# Reading a nanobody interface on a bacterial peroxiredoxin

The starting design is a nanobody that rests its three CDR loops and part of its framework against a bacterial thioredoxin-dependent peroxiredoxin.

Target sequence: MNVNDKAPDFTLQDENGKELSLKDLRGKTVVLYFYPRADTPGCTIEACEFRDTYKKIQKTGVVLLGISPDTPKAQKRFADKFSLPFTLLADAEKKVAEAFGVMKEKNMYGKKVIGVARTTFVIGPDGRLQHIFEKVKPEGHAEEVLAYLKESAKGAA

Starting nanobody: EVQLVESGGGVVQPGGSLRLSCAASGFGVGDFPMYWYRQAAGIERELIATITTNGITYYVDSVKGRFTISRDNSENTMYLQMNSLRAEDTGLYYCARPTVSDDDDVYWGQGTLVTVSS

Co-folded model of the target and the binder:
């Protein structure tokens, strides 16, 4: 995926089992962050830092969405355990991750497996990719995203 | 070689305190985020506390306010101060750090046993 490509559309369940379609978010900037698996150390740091930055991110006018191959129930347990205030999408079959091109080969305990790469997309109001954060490290990422959103808002104003 | 050695476990009465240590070698405890996990009998290991490279801490709600994760770079050691211990805190406690290839894969210690019983 490249900047200015149209983001693949999708419909997924959130952590409460409610459906969300990307196309229904036209007119809004969407921050969609992919993480490999709920309730793991890296994913927990990333989610908690987004939680702690959430009010500032909301003030930029964006919709923040987390997405992983977890079930809606697993996403709900994760959200409740750490009081996460934003939507977590369940991509259990990894179809959305594949469409966004974020599947990667990982070395897990000496075995090669295919998993989700930690990647964040900024999708503009027209549904096109404005920015891509690749090879994301959990620590500091929420502030990195906030800095991008604030700078982009200055340019739009 | 990355090594993590937990110590400080023992038997304690409810309401008591323990301080666990995680002696690290092969890396500096300040160079990576560090984690504490616990494992009660018959269940999976549970992440309970995290300290980031910048010293920011995160806790699962069941231990928040009672446990404190910290580290001492000069001793190359991470700690877990456990106060107001409850019977449900009984378990094997592990320290961990992420591997360099994936921040969700970790190196584990052997664990130290904490038993809370009257």
């Amino acid at each position: 995926m490249n900047v200015n490509d149209k983001a693949p559309d999708f419909t997924l369940q959130d952590e409460n089992g409610k459906e969300l379609s990307l196309k229904d978010l036209r007119g809004k900037t969407v921050v969609l962050y992919f993480y490999p698996r709920a309730d793991t150390p890296g994913c927990t740091i990333e989610a908690c830092e987004f939680r702690d930055t959430y009010k500032k991110i909301q003030k930029t006018g964006v919709v923040l969405l987390g997405i992983s191959p977890d079930t809606p129930k697993a996403q709900k347990r994760f959200a409740d355990k750490f009081s996460l205030p934003f939507t977590l999408l369940a991509d259990a079959e990894k179809k959305v991750a594949e469409a966004f091109g974020v599947m990667k080969e990982k070395n897990m305990y000496g075995k090669k497996v295919i998993g989700v790469a930690r990647t964040t997309f900024v999708i503009g109001p027209d549904g096109r990719l404005q920015h891509i954060f690749e090879k994301v490290k959990p620590e500091g990422h929420a502030e990195e995203v906030l800095a991008y959103l604030k700078e982009s808002a200055k340019g739009a104003a | 070689e990355v090594q993590l050695v937990e110590s400080g476990g023992g038997v304690v009465q409810p309401g008591g305190s323990l301080r666990l240590s995680c002696a690290a070698s092969g890396f500096g405890v300040g160079d990576f985020p560090m984690y504490w996990y616990r494992q009660a009998a018959g269940i999976e290991r549970e992440l309970i506390a995290t300290i980031t490279t910048n010293g920011i801490t995160y806790y699962v709600d069941s231990v928040k306010g009672r446990f404190t994760i910290s580290r001492d770079n000069s001793e190359n050691t991470m700690y877990l101060q456990m106060n107001s211990l409850r019977a449900e805190d009984t378990g094997l406690y592990y320290c961990a750090r992420p591997t360099v290839s994936d921040d969700d894969d970790v190196y584990w210690g052997q664990g130290t046993l904490v038993t809370v019983s009257s």

Numbering runs sequentially along each chain rather than by an antibody scheme, and residues are the nanobody's unless marked as the target's. P33, Y35, L47, T50 and Y58 lie along the target helix that carries P41, T44, I45, C48 and E49. CDR2 residues T52, T53 and N54 hydrogen-bond to target E139, while CDR3 sets D104 at the start of that helix.

Every structure here is computed, and every effect reflects how a prediction model rates the interface, not a measurement. Each candidate is built from and compared with the incumbent, the best design so far.

## The helix face and the neighbouring loop

What happens when Y35R in CDR1 is paired with S101R in CDR3?

Result: The candidate ranks far worse and is dropped. Y35 rests on target P41 and S101 grazes target N107, but with both arginines the nanobody cannot be placed reliably. A charge may be unwelcome against the nonpolar proline, although neither change is tested alone.

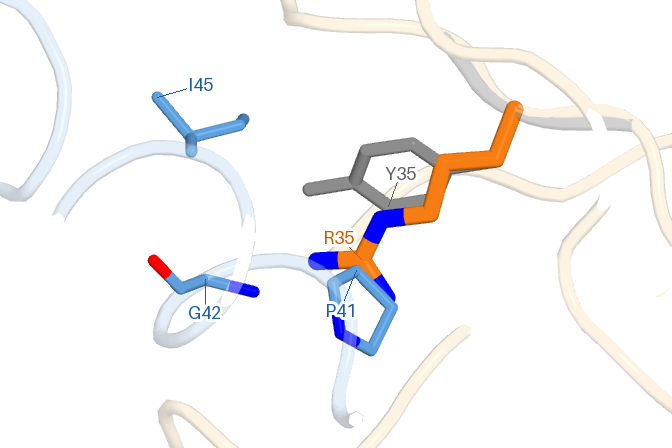
Y35R laid onto the earlier pose, with the old side chain gray, the new one orange and target P41, G42 and I45 blue. Throughout, dashed lines are the polar contacts of just the one model drawn; only those that persist from model to model count as bonds in the text.

How does Y58H in CDR2 fare?

Result: It ranks about the same, so the incumbent stays. Histidine keeps tyrosine's packing on target C48, gives up target E49 and hydrogen-bonds to target R51, apparently an even trade.

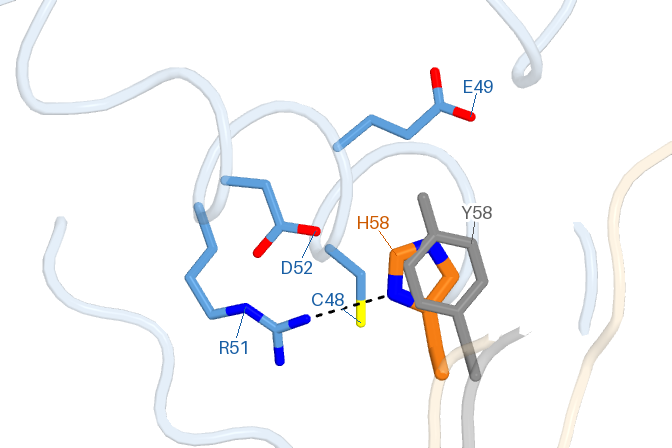
Y58H beside target C48, E49, R51 and D52.

What does N54R do in the same loop?

Result: Predicted binding is stronger, and N54R is carried forward. The backbone hydrogen bond to target E139 survives, while the side-chain one goes. Elsewhere, Y35 gains packing on target I45, and D103 gains a backbone hydrogen bond with target G42 and a salt bridge with target K137. These additions, or a positive charge near the glutamate, may explain the gain.

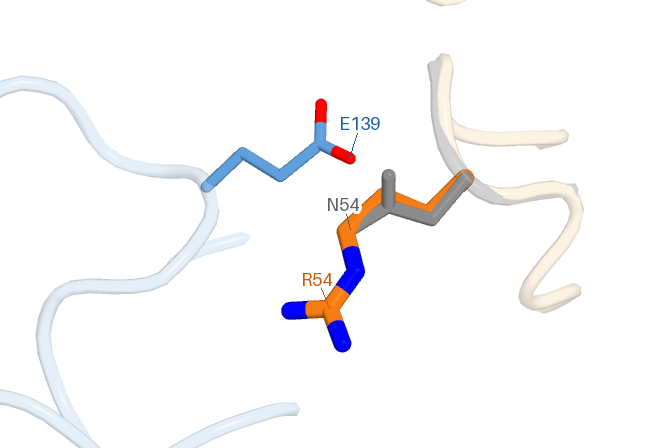
N54R beside target E139.

Where does T50Y, also in CDR2, rank?

Result: Far lower, so threonine stays. Either residue sits against target I45, but with tyrosine, framework D61 loses hydrogen bonds to target K81 and S83, and D103 loses its bond to target G42. Despite added packing on target P41 and Y109, the large ring probably disturbs how the nanobody seats.

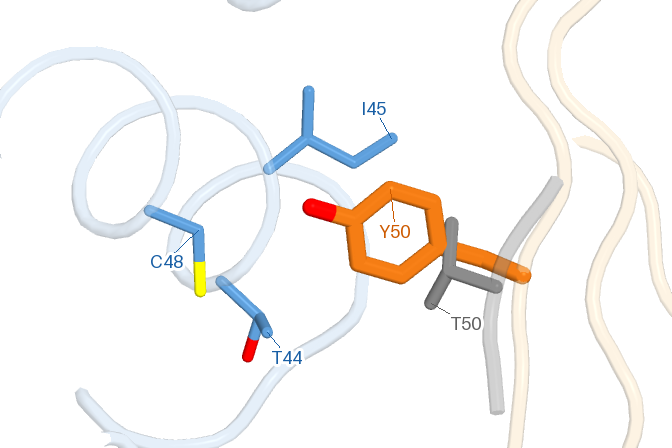
T50Y with target T44, I45 and C48.

## CDR3 and the start of the helix

What follows from D104I?

Result: It comes out behind in the prediction. Aspartate hydrogen-bonds to target T40 and the backbone of target G42 and C43, and pairs with target R118. Isoleucine only leans on target P36 and T40. A helix's first turn exposes backbone NH groups, which likely favor a carboxylate over a hydrocarbon.

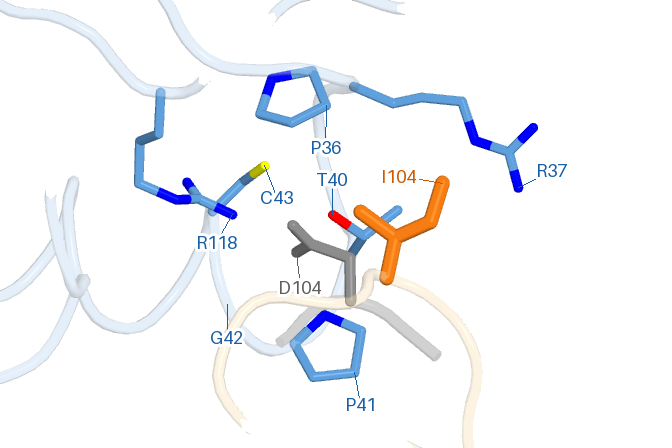
D104I among target P36, T40, G42, C43 and R118.

How does D102Y compare?

Result: It ranks worse. Aspartate only brushes target K106 and M108, and tyrosine is just as loosely placed by target R118 and K137. However, the nanobody shifts, and D103 loses its hold on target G42, K137 and P138, so the cost seems indirect.

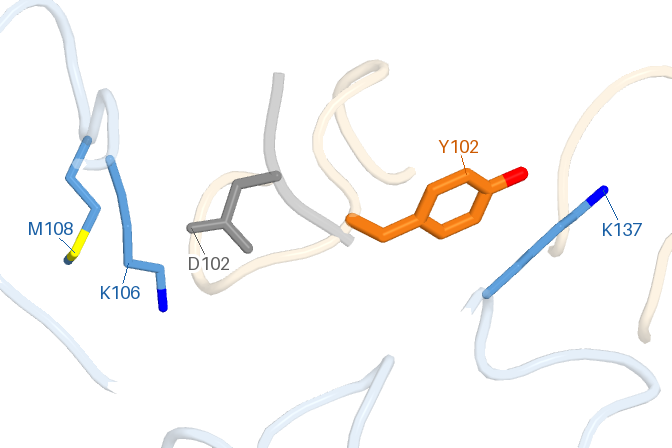
D102Y near target K106, M108 and K137.

## CDR1 and CDR2 along the helix

What is the effect of P33N in CDR1?

Result: Predicted binding is weaker, and proline stays. Both residues meet target I45, so the contacts offer no clear cause. Proline's rigid, nonpolar ring may suit the isoleucine better than a polar amide does.

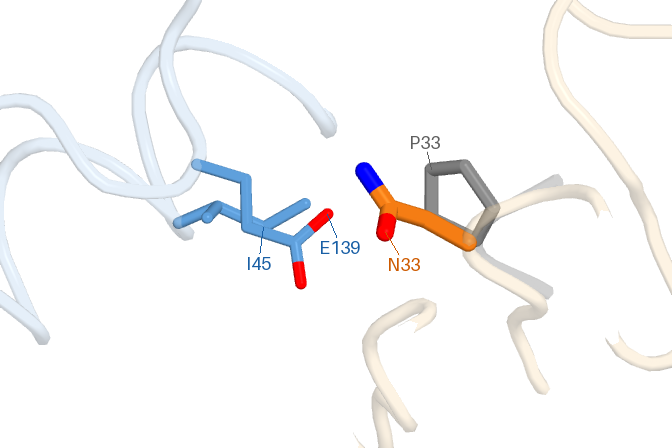
P33N with target I45 and E139.

What happens when Y58F in CDR2 comes with V100E in CDR3?

Result: The pair ranks higher, and both changes enter the incumbent. Phenylalanine gives up the hydrogen bond to target E49, still lies against target C48 and E49, and adds target I45. Residue 100 has no lasting contact in either form. Better nonpolar packing is plausible, but neither change can be credited alone.

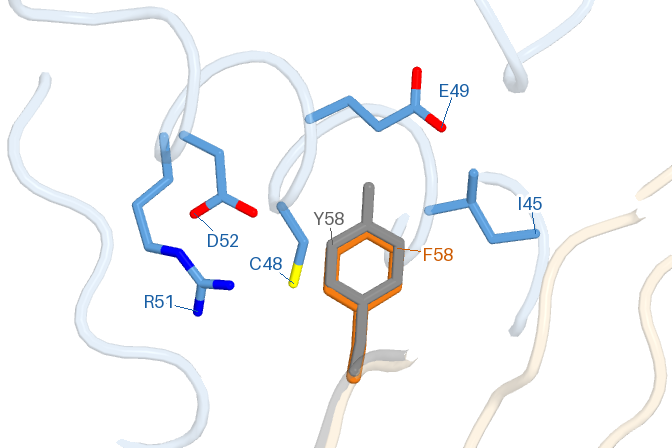
Y58F beside target I45, C48 and E49.

How does I56R in CDR2 fare?

Result: It comes out ahead in the prediction and is kept. Isoleucine has no consistent partner, whereas arginine forms salt bridges with target E49, D52 and E143, and T52 gains packing on target I45. Matching this acidic patch may help, though that would not make the bridges essential.

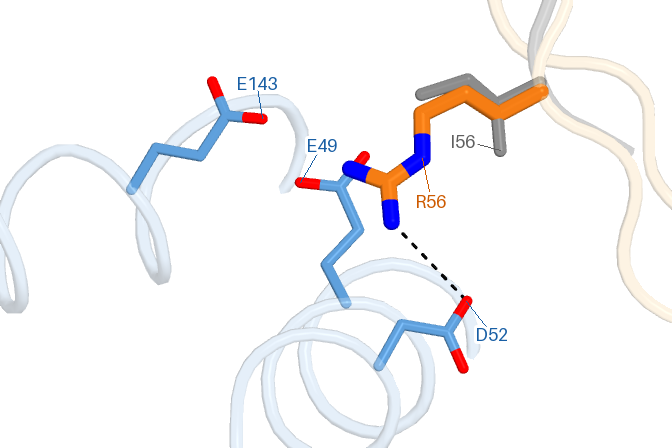
I56R with target E49, D52 and E143.

## Across the CDR surface

What does D105W do in CDR3?

Result: The ranking is essentially unchanged, and aspartate stays. Tryptophan keeps the packing on target Y109 but swaps a hydrogen bond to it for contact with target M108. The added nonpolar surface may just offset the lost bond.

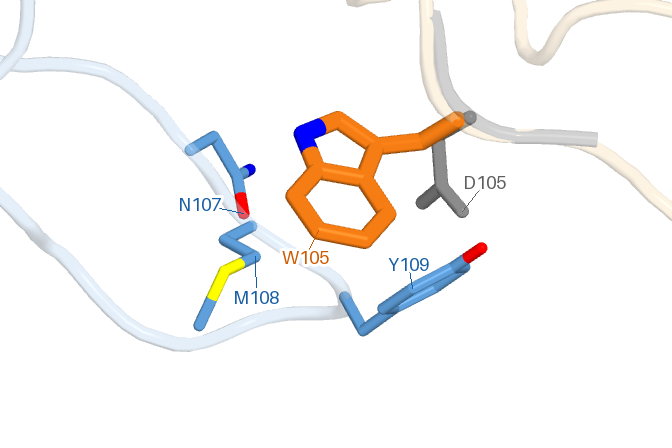
D105W near target N107, M108 and Y109.

Where does Y59T in CDR2 place?

Result: About level with the incumbent, which stands. Tyrosine skims target K81 and F82, and threonine only the latter, so the ring seems to contribute little.

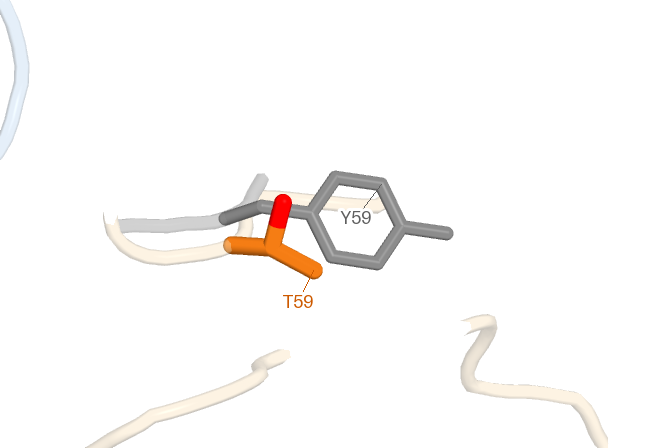
Y59T, with no target residue close enough to draw.

What about Y35H in CDR1?

Result: It ranks about the same and is not adopted. Histidine covers target P41 and I45 as tyrosine does, suggesting that a smaller ring can serve. New packing by T53 on target E139 and V106 on target P41 brings no net advantage.

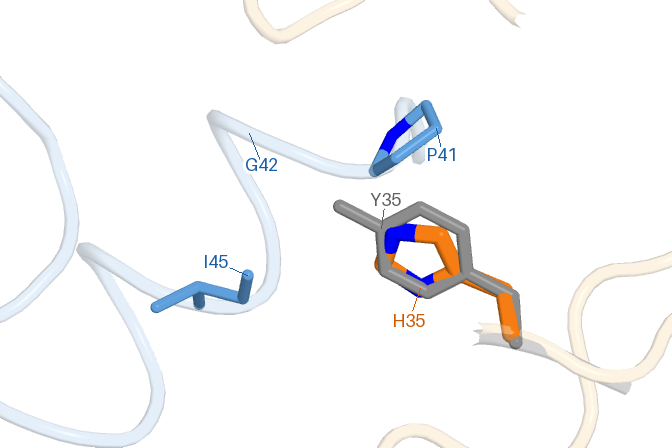
Y35H beside target P41, G42 and I45.

How do T53G in CDR2 and D103E in CDR3 fare together?

Result: The candidate ranks lower, and neither change is kept. Glycine retains the backbone hydrogen bond to target E139 but lacks threonine's side-chain bond. Glutamate repeats aspartate's contacts with target G42, K137 and P138. The missing hydroxyl or a looser CDR2 could be responsible, but the effects cannot be separated.

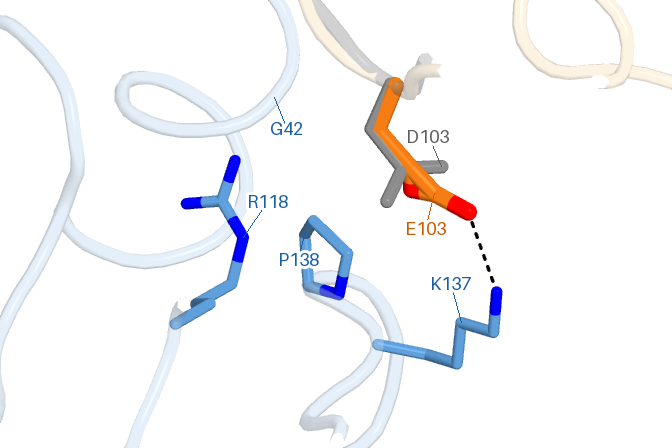
D103E among target G42, R118, K137 and P138.

What follows from P98Q at the base of CDR3?

Result: It ranks better and joins the incumbent. Neither residue steadily touches the target, but V106 now settles on target P41. Removing proline's backbone constraint may let the loop sit more favorably.

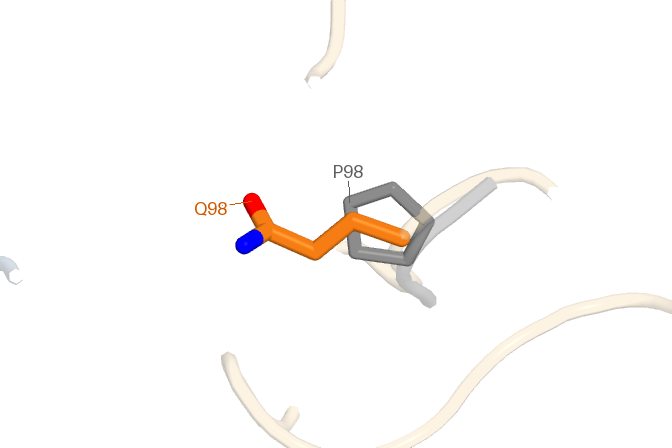
P98Q, with no target residue close enough to draw.

## The helix and its charged surroundings

What is the effect of F58W?

Result: Predicted binding is far weaker. Tryptophan retains the packing on target I45, C48 and E49 and adds a hydrogen bond to target D52, yet D61 loses its backbone bond with target K81. Since tyrosine, histidine and phenylalanine are all accommodated, the double ring is probably too bulky.

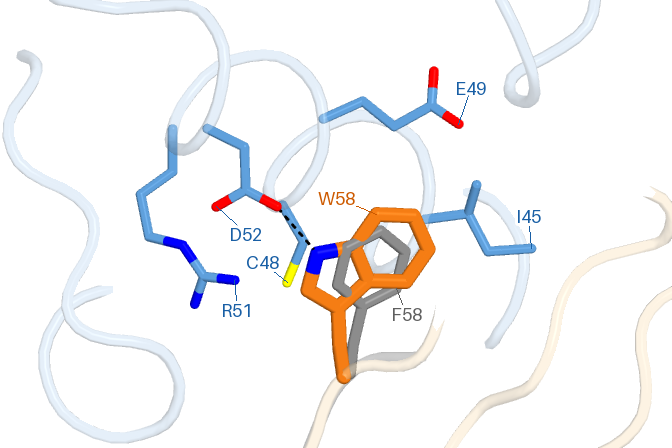
F58W beside target I45, C48, E49 and D52.

How does D104L compare?

Result: It ranks worse. Like isoleucine, leucine touches target P36 and T40 but forfeits aspartate's hydrogen bonds and salt bridge. D103 switches from target K137 to target R118, which apparently does not make up for the loss.

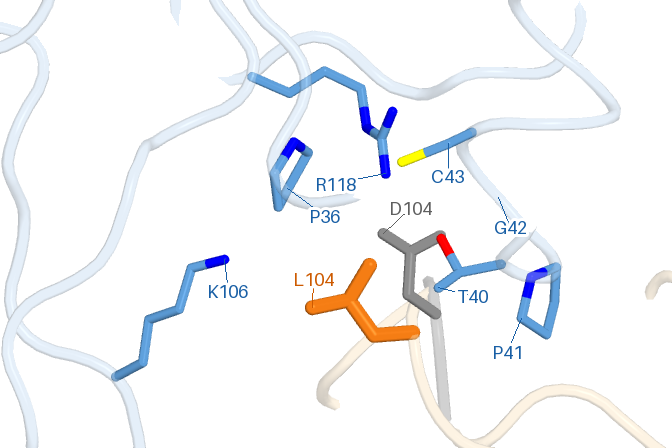
D104L among target P36, T40, G42, C43 and R118.

What happens with R56G and Y59V together in CDR2?

Result: The pair ranks about level, so the incumbent stays. Glycine loses arginine's remaining salt bridge, to target E49, while valine grazes target F82 as tyrosine does. L47 gains a backbone hydrogen bond to target K81. Either something compensates, or the bridge matters less than the gain from I56R suggests.

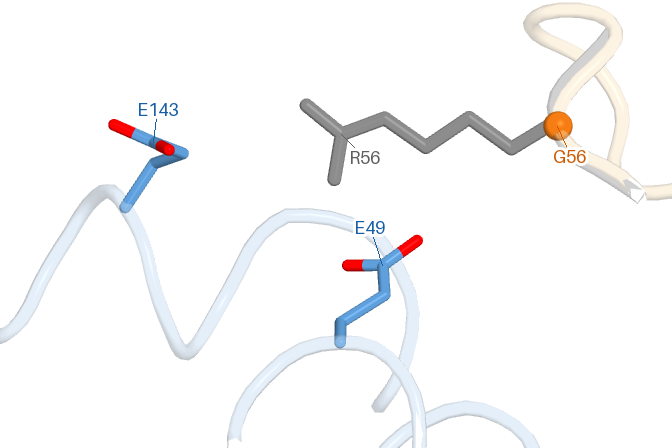
R56G near target E49 and E143.

## The whole interface

The best design carries N54R, I56R, Y58F, P98Q and V100E. It ranks far higher than the start, and its interface is predicted with confidence.

Final nanobody: EVQLVESGGGVVQPGGSLRLSCAASGFGVGDFPMYWYRQAAGIERELIATITTRGRTFYVDSVKGRFTISRDNSENTMYLQMNSLRAEDTGLYYCARQTESDDDDVYWGQGTLVTVSS

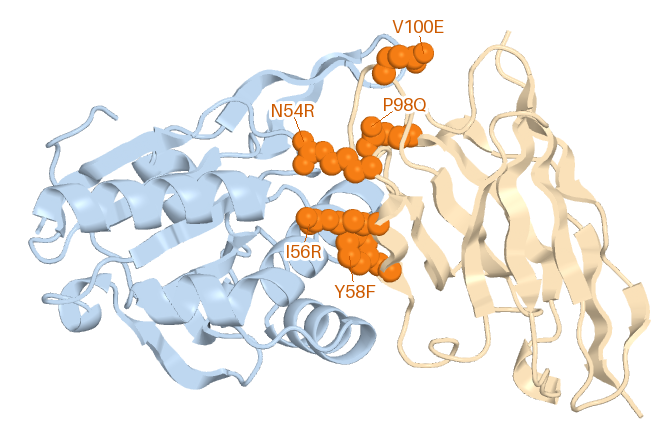
The final complex, with the target pale blue, the nanobody pale orange and side chains that differ from the start as orange spheres.

The predictions favor a binder that covers target P41, I45 and C48 with closely fitted side chains: proline at 33, a ring such as tyrosine or histidine at 35, compact threonine at 50 and a single ring at 58. They favor aspartate at 104, facing the start of the helix and target R118, with acidic D103 reaching target G42 and K137.

In CDR2, the favored arrangement surrounds target E139 with hydrogen bonds from T52 and T53 and with R54, which forms a salt bridge to it in the final model. Arginine is preferred to isoleucine at 56, though it may be replaceable, and glutamine to proline at 98. Positions 59 and 105 appear tolerant.

The predictions argue against oversized rings at 50 and 58, nonpolar replacements at 104, asparagine at 33 and tyrosine at 102, as well as Y35R paired with S101R and T53G paired with D103E.